# Interface substitutions in a minibinder against a Bacillaceae YwgA family protein

The target is a YwgA family protein from Bacillaceae, possibly a single domain of it. The site combines nonpolar and aromatic side chains with polar and charged ones, mostly on helices. Every structure and outcome described here is computed, and none is measured.

Target sequence: MLNDHLNVMALFSMSGEVVGRKKLQKMVYIAKHLGFPFNERYHFHRYGPYSDELTVRLEELCNLGFLEEYEEDKGHYAQYRYILSSRGEDFLKMYRSPLSVYGPLCNSLNTQSSRFLELLSTIIYFEGLEKRKRDDKIRQLKKKQNYTELDFKEAYTYLKELEQHKPTVM

Starting 76-residue minibinder: MEIEEVAREVARELGDESEEAVRDIYLALSFMEAFKDDEDLERFRRTFSGSAESDLVEKVVRVYRRIRRRRRRRRR

This is the structural model for those sequences.
Amino acid sequence: MLNDHLNVMALFSMSGEVVGRKKLQKMVYIAKHLGFPFNERYHFHRYGPYSDELTVRLEELCNLGFLEEYEEDKGHYAQYRYILSSRGEDFLKMYRSPLSVYGPLCNSLNTQSSRFLELLSTIIYFEGLEKRKRDDKIRQLKKKQNYTELDFKEAYTYLKELEQHKPTVM
Amino acid sequence: MEIEEVAREVARELGDESEEAVRDIYLALSFMEAFKDDEDLERFRRTFSGSAESDLVEKVVRVYRRIRRRRRRRRR
């Protein structure tokens, strides 16, 4: 139970501030695929893989004072920023965790756009399909995103790089 | 009294002394070390009150309050 909270706190410790709820959902999904021990269950949603359980973890951490959420009004939508609180930072200094091996992964994911991470997470979700069928399905489901051949090439290249440098927690 | 020993005692009371259960209890007690006051402990208890882990959280909060009282007495 609280291991799930620890895992979310560790992600923020290693990635820093995350801007956007959708981006955070994708970061956690991709990190989980690459071995980060997240237990939150994901469903395929209109905006790609999404976990209600992660949303609950975030709310619980904010309520307990380990995580901070800031709302920014962008005129046409609200944007949310998440950062580990000083209480969260102090806890992680005292409670040793082997998750530091995921630091490069978490930092790298956080440098990517939400749009790119949506493509990447969707590729992962449909990894059971042959590449041609997968790419065609993504173009159809995500028609409004206008993913180009270059977008796919960049996503597959990035995923290959992440998998080649996959951390091992042993 | 060390938190590790307290975690094992709570595990015994709950009927699951597996190393996993002890680690989960130890983690909960460690979170509580970050709290400043009893209001924080009550917020922790309420946050989980509707969950399947409600009984565990109640027990851990009760034990932790006992630990804090012992620590105050030793310093006086």
């Amino acid at each position: 139970m609280l291991n799930d909270h620890l895992n979310v706190m560790a992600l923020f410790s290693m990635s820093g501030e995350v801007v956007g709820r959708k981006k955070l959902q994708k970061m956690v999904y991709i990190a989980k695929h690459l071995g980060f021990p997240f237990n939150e269950r994901y469903h395929f949603h209109r905006y790609g893989p999404y976990s209600d359980e992660l949303t609950v973890r975030l709310e619980e951490l904010c309520n307990l004072g380990f995580l901070e959420e800031y709302e920014e009004d962008k005129g046409h939508y609200a944007q949310y920023r998440y950062i580990l609180s000083s209480r969260g930072e102090d806890f992680l200094k005292m409670y040793r965790s082997p998750l530091s091996v995921y630091g490069p992964l978490c930092n790298s994911l956080n440098t990517q756009s939400s749009r790119f991470l949506e493509l990447l997470s969707t590729i992962i979700y449909f990894e059971g399909l042959e590449k041609r069928k997968r790419d065609d399905k993504i173009r159809q489901l995500k028609k409004k995103q206008n993913y180009t051949e270059l977008d796919f090439k960049e996503a597959y290249t990035y995923l290959k790089e992440l998998e080649q440098h996959k951390p091992t927690v042993m | 009294m060390e938190i590790e020993e307290v975690a094992r005692e709570v595990a015994r009371e709950l009927g699951d002394e597996s190393e996993e259960a002890v680690r989960d209890i130890y983690l909960a007690l460690s979170f509580m070390e970050a709290f400043k006051d009893d209001e924080d402990l009550e917020r922790f208890r309420r946050t989980f009150s509707g969950s399947a882990e409600s009984d565990l959280v109640e027990k851990v909060v009760r034990v932790y309050r006992r630990i804090r009282r012992r620590r105050r007495r030793r310093r006086r």

Substitutions always refer to the binder. Each round modifies the working design, the best so far, and is compared with it.

## Round 1

Phe35Trp, Phe48Tyr and Glu53Gln give a far poorer predicted binder. Originally, Phe35 rests against target Phe66 and Arg87, Phe48 against target Leu2, His5 and Leu64, and Glu53 against target Met1. The variant cannot be placed reliably, so its contacts are unknown. A larger ring at 35 or a hydroxyl among the leucines could be hard to accommodate.

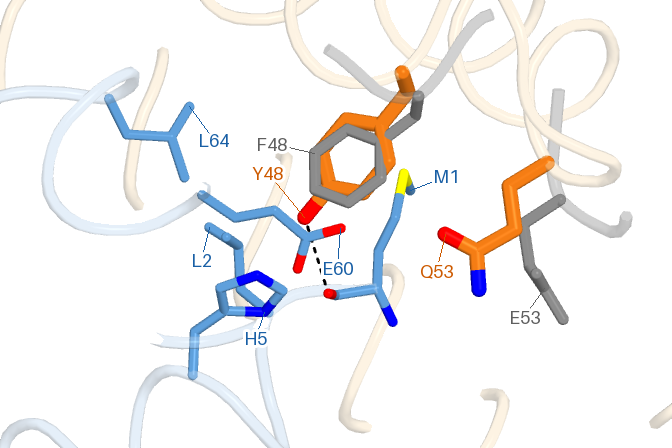
Phe48Tyr and Glu53Gln near target Met1, Leu2, His5 and Leu64, with old side chains gray, new ones orange and target residues blue. Each close-up shows one of several predicted models, with close polar atoms joined by dashes; the text counts only contacts that most of the models share.

## Round 2

Ala28Val, Phe35Met and Lys36Glu leave the score essentially unchanged. Val28 reaches target Leu2, which alanine only grazes, and Glu36 forms a salt bridge with target Arg87. Met35 keeps target Phe66 but gives up the packing against Arg87. Gains and losses may cancel, and the starting design remains the working design.

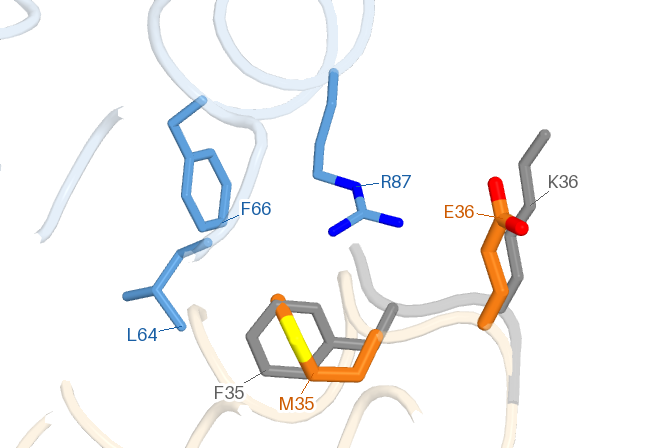
Phe35Met and Lys36Glu beside target Leu64, Phe66 and Arg87.

## Round 3

With Tyr26Leu, Leu27Gln and Glu53Asp, the variant is far inferior by the score. Leu26 loses the tyrosine's contact with target Tyr95, while Asp53 stays against target Met1. Gln27 keeps leucine's neighbours, target Leu2, Asn3, Leu6 and Tyr95, and adds hydrogen bonds to Asn3 and Tyr95. These may not repay the cost of placing a polar amide among leucines.

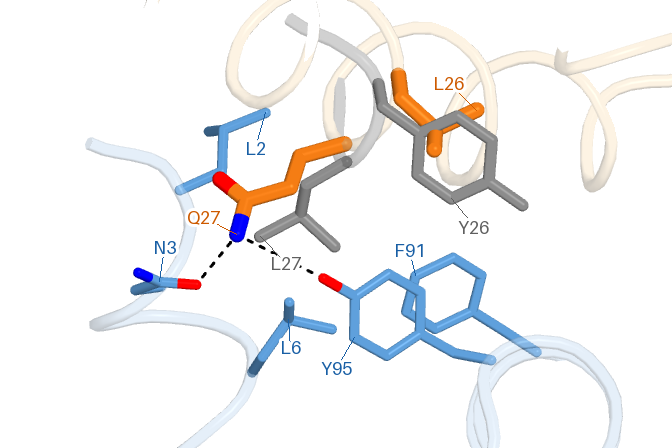
Leu27Gln and Tyr26Leu with target Leu2, Asn3, Leu6, Phe91 and Tyr95.

## Round 4

Ala34Val and Ser49Ala yield a better predicted binder. On the second helix, Ala34 touches only target Phe66, whereas the branched valine also reaches target Arg87, Asp90 and Phe91. Binder Leu27 gains target Phe91, and binder Glu33 gains target Met94. Loop position 49 has no lasting target contact in either form, so fuller packing at 34 is the likelier explanation, although it is not tested alone. Both substitutions enter the working design.

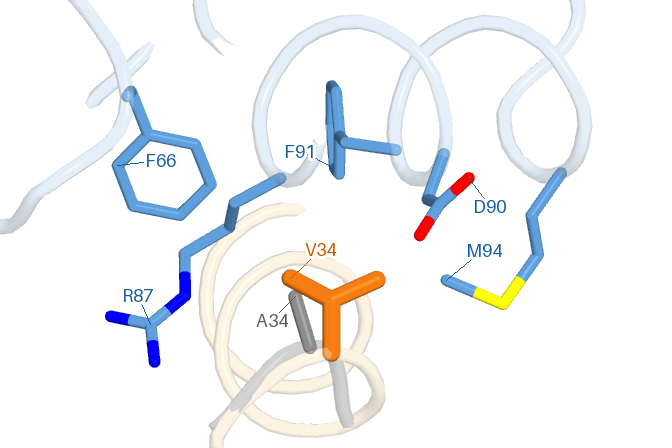
Ala34Val among target Phe66, Arg87, Asp90, Phe91 and Met94.

## Round 5

The combination of Ser30Ile, Asp40Asn and Glu53Arg is far inferior by the score. Ile30 extends serine's contact with target Tyr95 to Phe91 and Met94, but binder Val34 loses target Phe66 and Arg87. Neutral Asn40 cannot maintain aspartate's salt bridge with Arg87. Arg53 pairs with target Glu60, yet also approaches the like-charged target Arg57. Lost packing and less favorable electrostatics may both contribute.

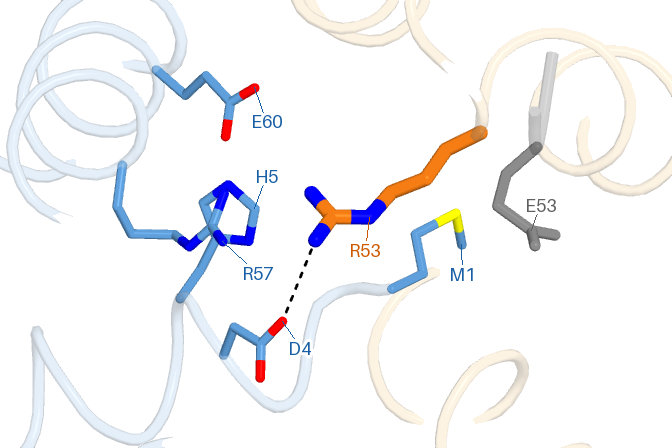
Glu53Arg near target Met1, Arg57 and Glu60.

## Round 6

Leu27Val, Ser30Asn and Glu33Asp make a much poorer predicted binder. Leu27 spans target Leu2, Asn3, Leu6, Phe91 and Tyr95, but the shorter valine retains only Leu2. Position 30 moves from target Tyr95 to Phe91, and Asp33 scarcely reaches target Met94. Shortening the side chains at 27 and 33 probably leaves this face underpacked.

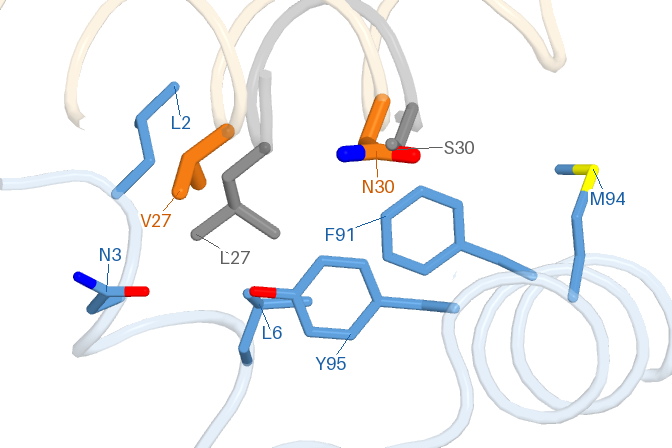
Leu27Val and Ser30Asn with target Leu2, Leu6, Phe91 and Tyr95.

## Round 7

After Leu27Tyr, Phe35Asn and Asp40Pro, the design is far inferior by the score. No dependable binding pose emerges. Tyrosine may crowd the space beside target Leu2 and Leu6, and asparagine offers little nonpolar surface to target Phe66. Proline removes the charge that pairs with target Arg87 and could disturb the binder's third helix.

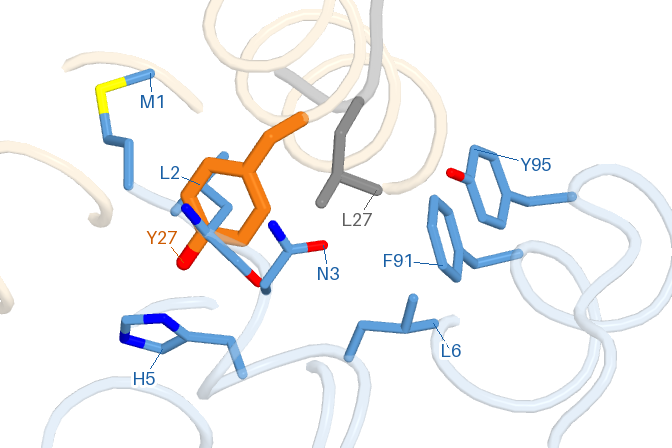
Leu27Tyr, with the variant laid onto the earlier design's pose, beside target Leu2, Leu6, Phe91 and Tyr95.

## Round 8

Tyr26Asp, Ala28Val and Arg43Lys produce a poorer predicted binder. Lys43 preserves arginine's packing against target Asn63 and Leu64, and Val28 again settles against target Leu2. Asp26, however, makes only marginal contact with target Tyr95. Exchanging a broad aromatic surface for a small charged group is the most plausible cost.

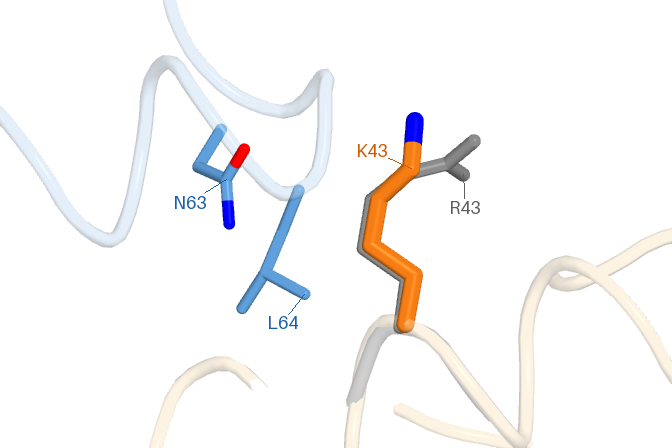
Arg43Lys beside target Asn63 and Leu64.

## Round 9

A far poorer predicted binder results from Phe35Met, Phe44Ser and Val57Leu. Met35 adds target Leu64 to its neighbours, and binder Leu57 reaches target Met1. However, Phe44 covers target Leu2 and Leu64, whereas serine only brushes Leu64. Binder Leu27 also loses target Leu2 and Asn3. Since Phe35Met appears without overall penalty in round 2, removing the ring at 44 is the stronger suspect.

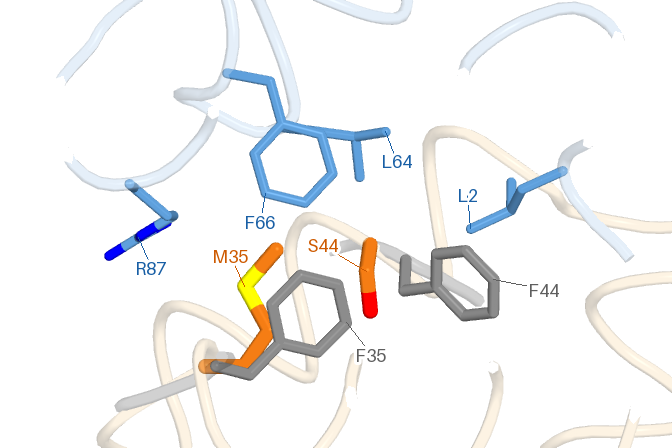
Phe35Met and Phe44Ser with target Leu2, Leu64, Phe66 and Arg87.

## Round 10

Phe31Met, Thr47Ser and Glu53Ser together are far inferior by the score. Met31 keeps target Phe66 and Phe91 but relinquishes Leu2 and Met9. Ser47 retains target Leu64, losing threonine's packing on target Glu60 and hydrogen bond to target Asn63. Ser53 still touches target Met1. The interface appears thinner in several places, and the contacts do not single out a cause.

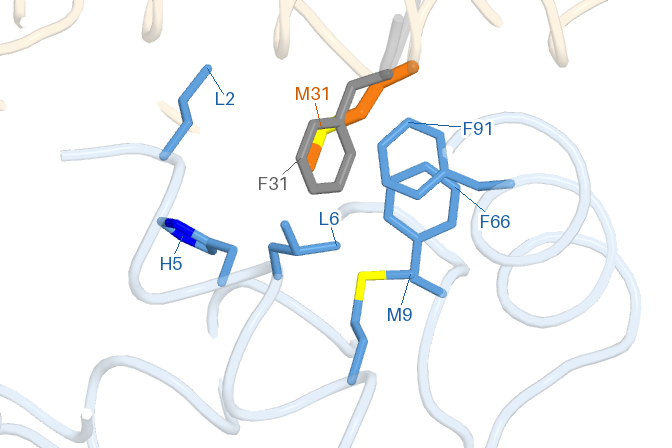
Phe31Met near target Leu2, Met9, Phe66 and Phe91.

## Round 11

Phe31Met, Arg43Asn and Glu53Leu give a design that is superior by the score. Met31 sheds the same contacts as in round 10, suggesting that the accompanying substitutions decide the difference. Asn43 replaces arginine's packing with hydrogen bonding to the side chain and backbone of target Asn63. Leu53 contacts target Leu2 as well as Met1, nonpolar partners that plausibly suit leucine better than glutamate. Nearby, binder Asp24 gains a hydrogen bond to the backbone of target Leu2. All three substitutions are carried forward.

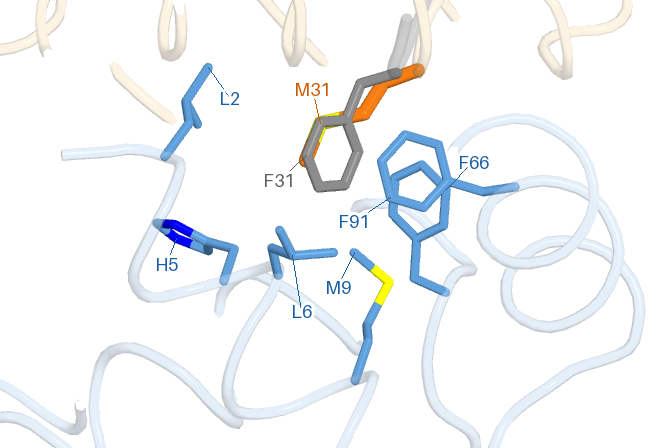
Phe31Met with target Leu2, Leu6, Met9, Phe66 and Phe91.

## Round 12

Glu20Leu, Leu27Met and Phe35Glu create a much poorer predicted binder. In the working design, Glu20 touches target Met1, Leu27 nestles among target Leu2, Asn3, Leu6 and Tyr95, and Phe35 meets target Phe66 and Arg87. The variant's placement is too uncertain to assign contacts. A carboxylate beside Phe66 may be unfavorable despite the neighbouring arginine, and methionine may not reproduce leucine's shape.

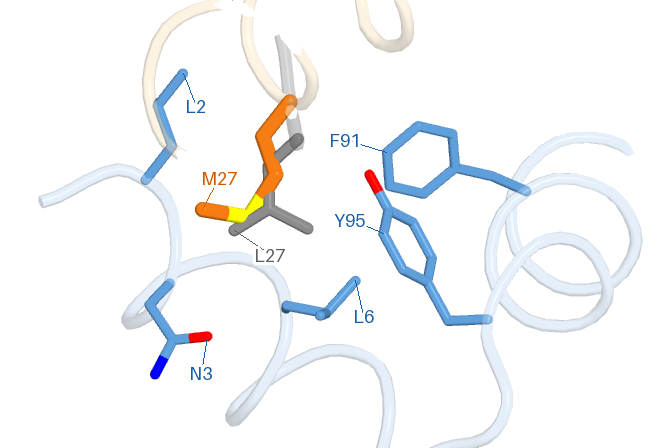
Leu27Met among target Leu2, Asn3, Leu6 and Tyr95.

## Round 13

With Arg23Gln, Glu33Ala and Glu58Arg, the variant is comparable by the score. Gln23 keeps arginine's hydrogen bond to target Tyr95 but not the one to target Asn3. Ala33 still touches target Met94, and position 58 has no persistent target contact before or after. These positions seem to tolerate such changes, and the working design is unaltered.

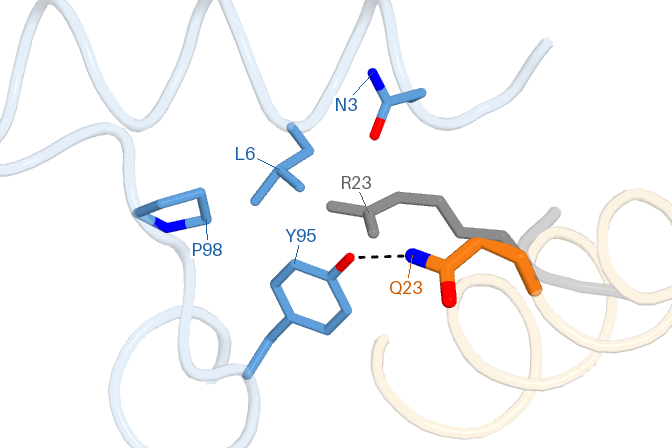
Arg23Gln near target Asn3 and Tyr95.

## Round 14

Arg23Glu, Phe35Met and Arg62Glu lead to a better predicted binder. Like glutamine, Glu23 hydrogen-bonds to target Tyr95 and loses target Asn3. The flexible Met35 keeps target Phe66 and Arg87 and adds Leu64, while position 62 stays clear of the target. The added packing may help, but Phe35Met brings no net gain in rounds 2 and 9, so context or the more negative binder charge may matter. This variant becomes the working design.

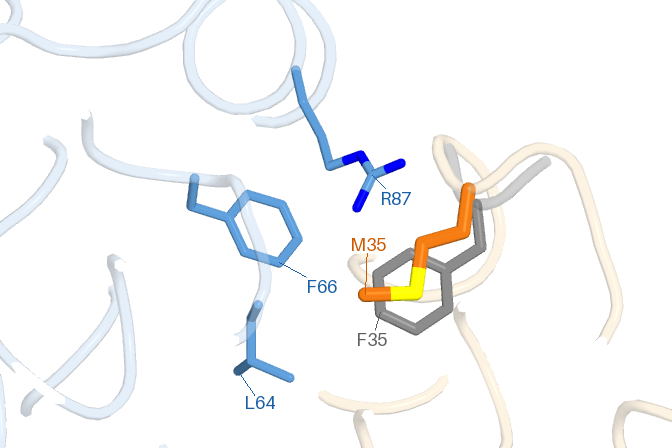
Phe35Met beside target Leu64, Phe66 and Arg87.

## Round 15

Ser30Phe, Met31Phe and Met35Phe are together inferior by the score. Phe30 extends serine's contact with target Phe91 to Met94 and Tyr95, and Phe31 recovers target Leu2 and Met9, while Phe35 loses target Leu64. The broader contacts do not explain the decline, although three rigid rings so close together may fit less comfortably.

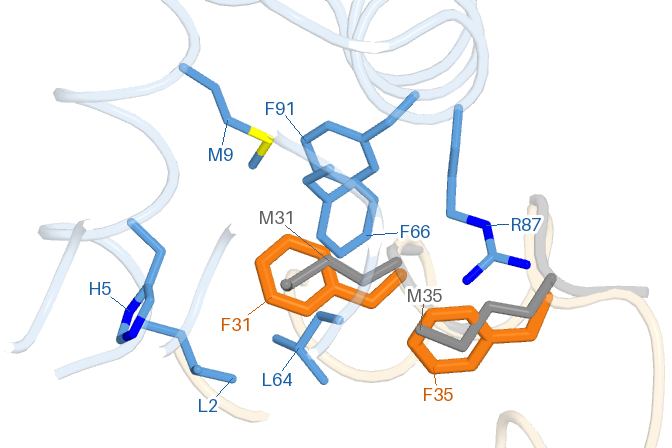
Met31Phe and Met35Phe with target Leu2, Met9, Leu64, Phe66, Arg87 and Phe91.

## The final design and what the predictions favor

The best design is that of round 14, a far better predicted binder than the start, with a confidently modelled interface. It carries Arg23Glu, Phe31Met, Ala34Val, Phe35Met, Arg43Asn, Ser49Ala, Glu53Leu and Arg62Glu.

Final sequence: MEIEEVAREVARELGDESEEAVEDIYLALSMMEVMKDDEDLENFRRTFAGSALSDLVEKVVEVYRRIRRRRRRRRR

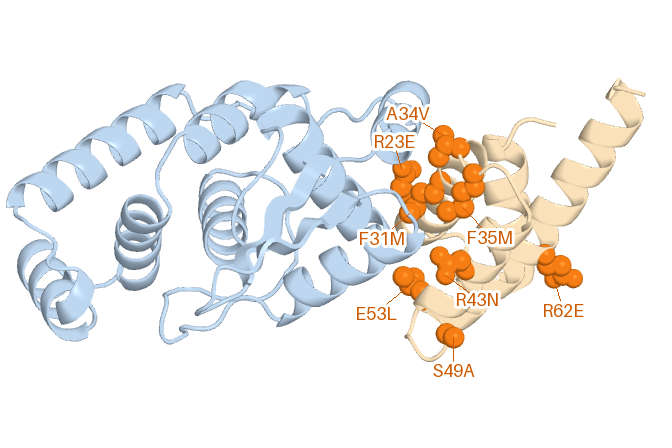
The final complex, with the target pale blue, the binder pale orange and side chains that differ from the start as orange spheres.

Because substitutions are tested in groups, preferences at individual positions are inferences. The predictions favor close nonpolar packing from the binder's second helix and following loop: Tyr26 against target Tyr95, Leu27 among target Leu2, Leu6 and Tyr95, and Val34 against target Phe66 and Phe91. Methionine or phenylalanine can serve at 31 and 35, with methionine at both in the best design. Binder Phe44, Thr47 and Phe48 cover target Leu64, and Leu53 meets target Met1 and Leu2.

The favored polar contacts are binder Asp40 with target Arg87, Asn43 with target Asn63, Asp24 with the backbone of target Leu2, and a hydrogen-bonding residue at 23 with target Tyr95.

The predictions argue against replacing Tyr26, Leu27 or Asp40, enlarging Ser30, shrinking Phe44 or Thr47, or placing a polar residue at 35. Additional contacts alone do not ensure better predicted binding, particularly when they come at the expense of existing nonpolar packing.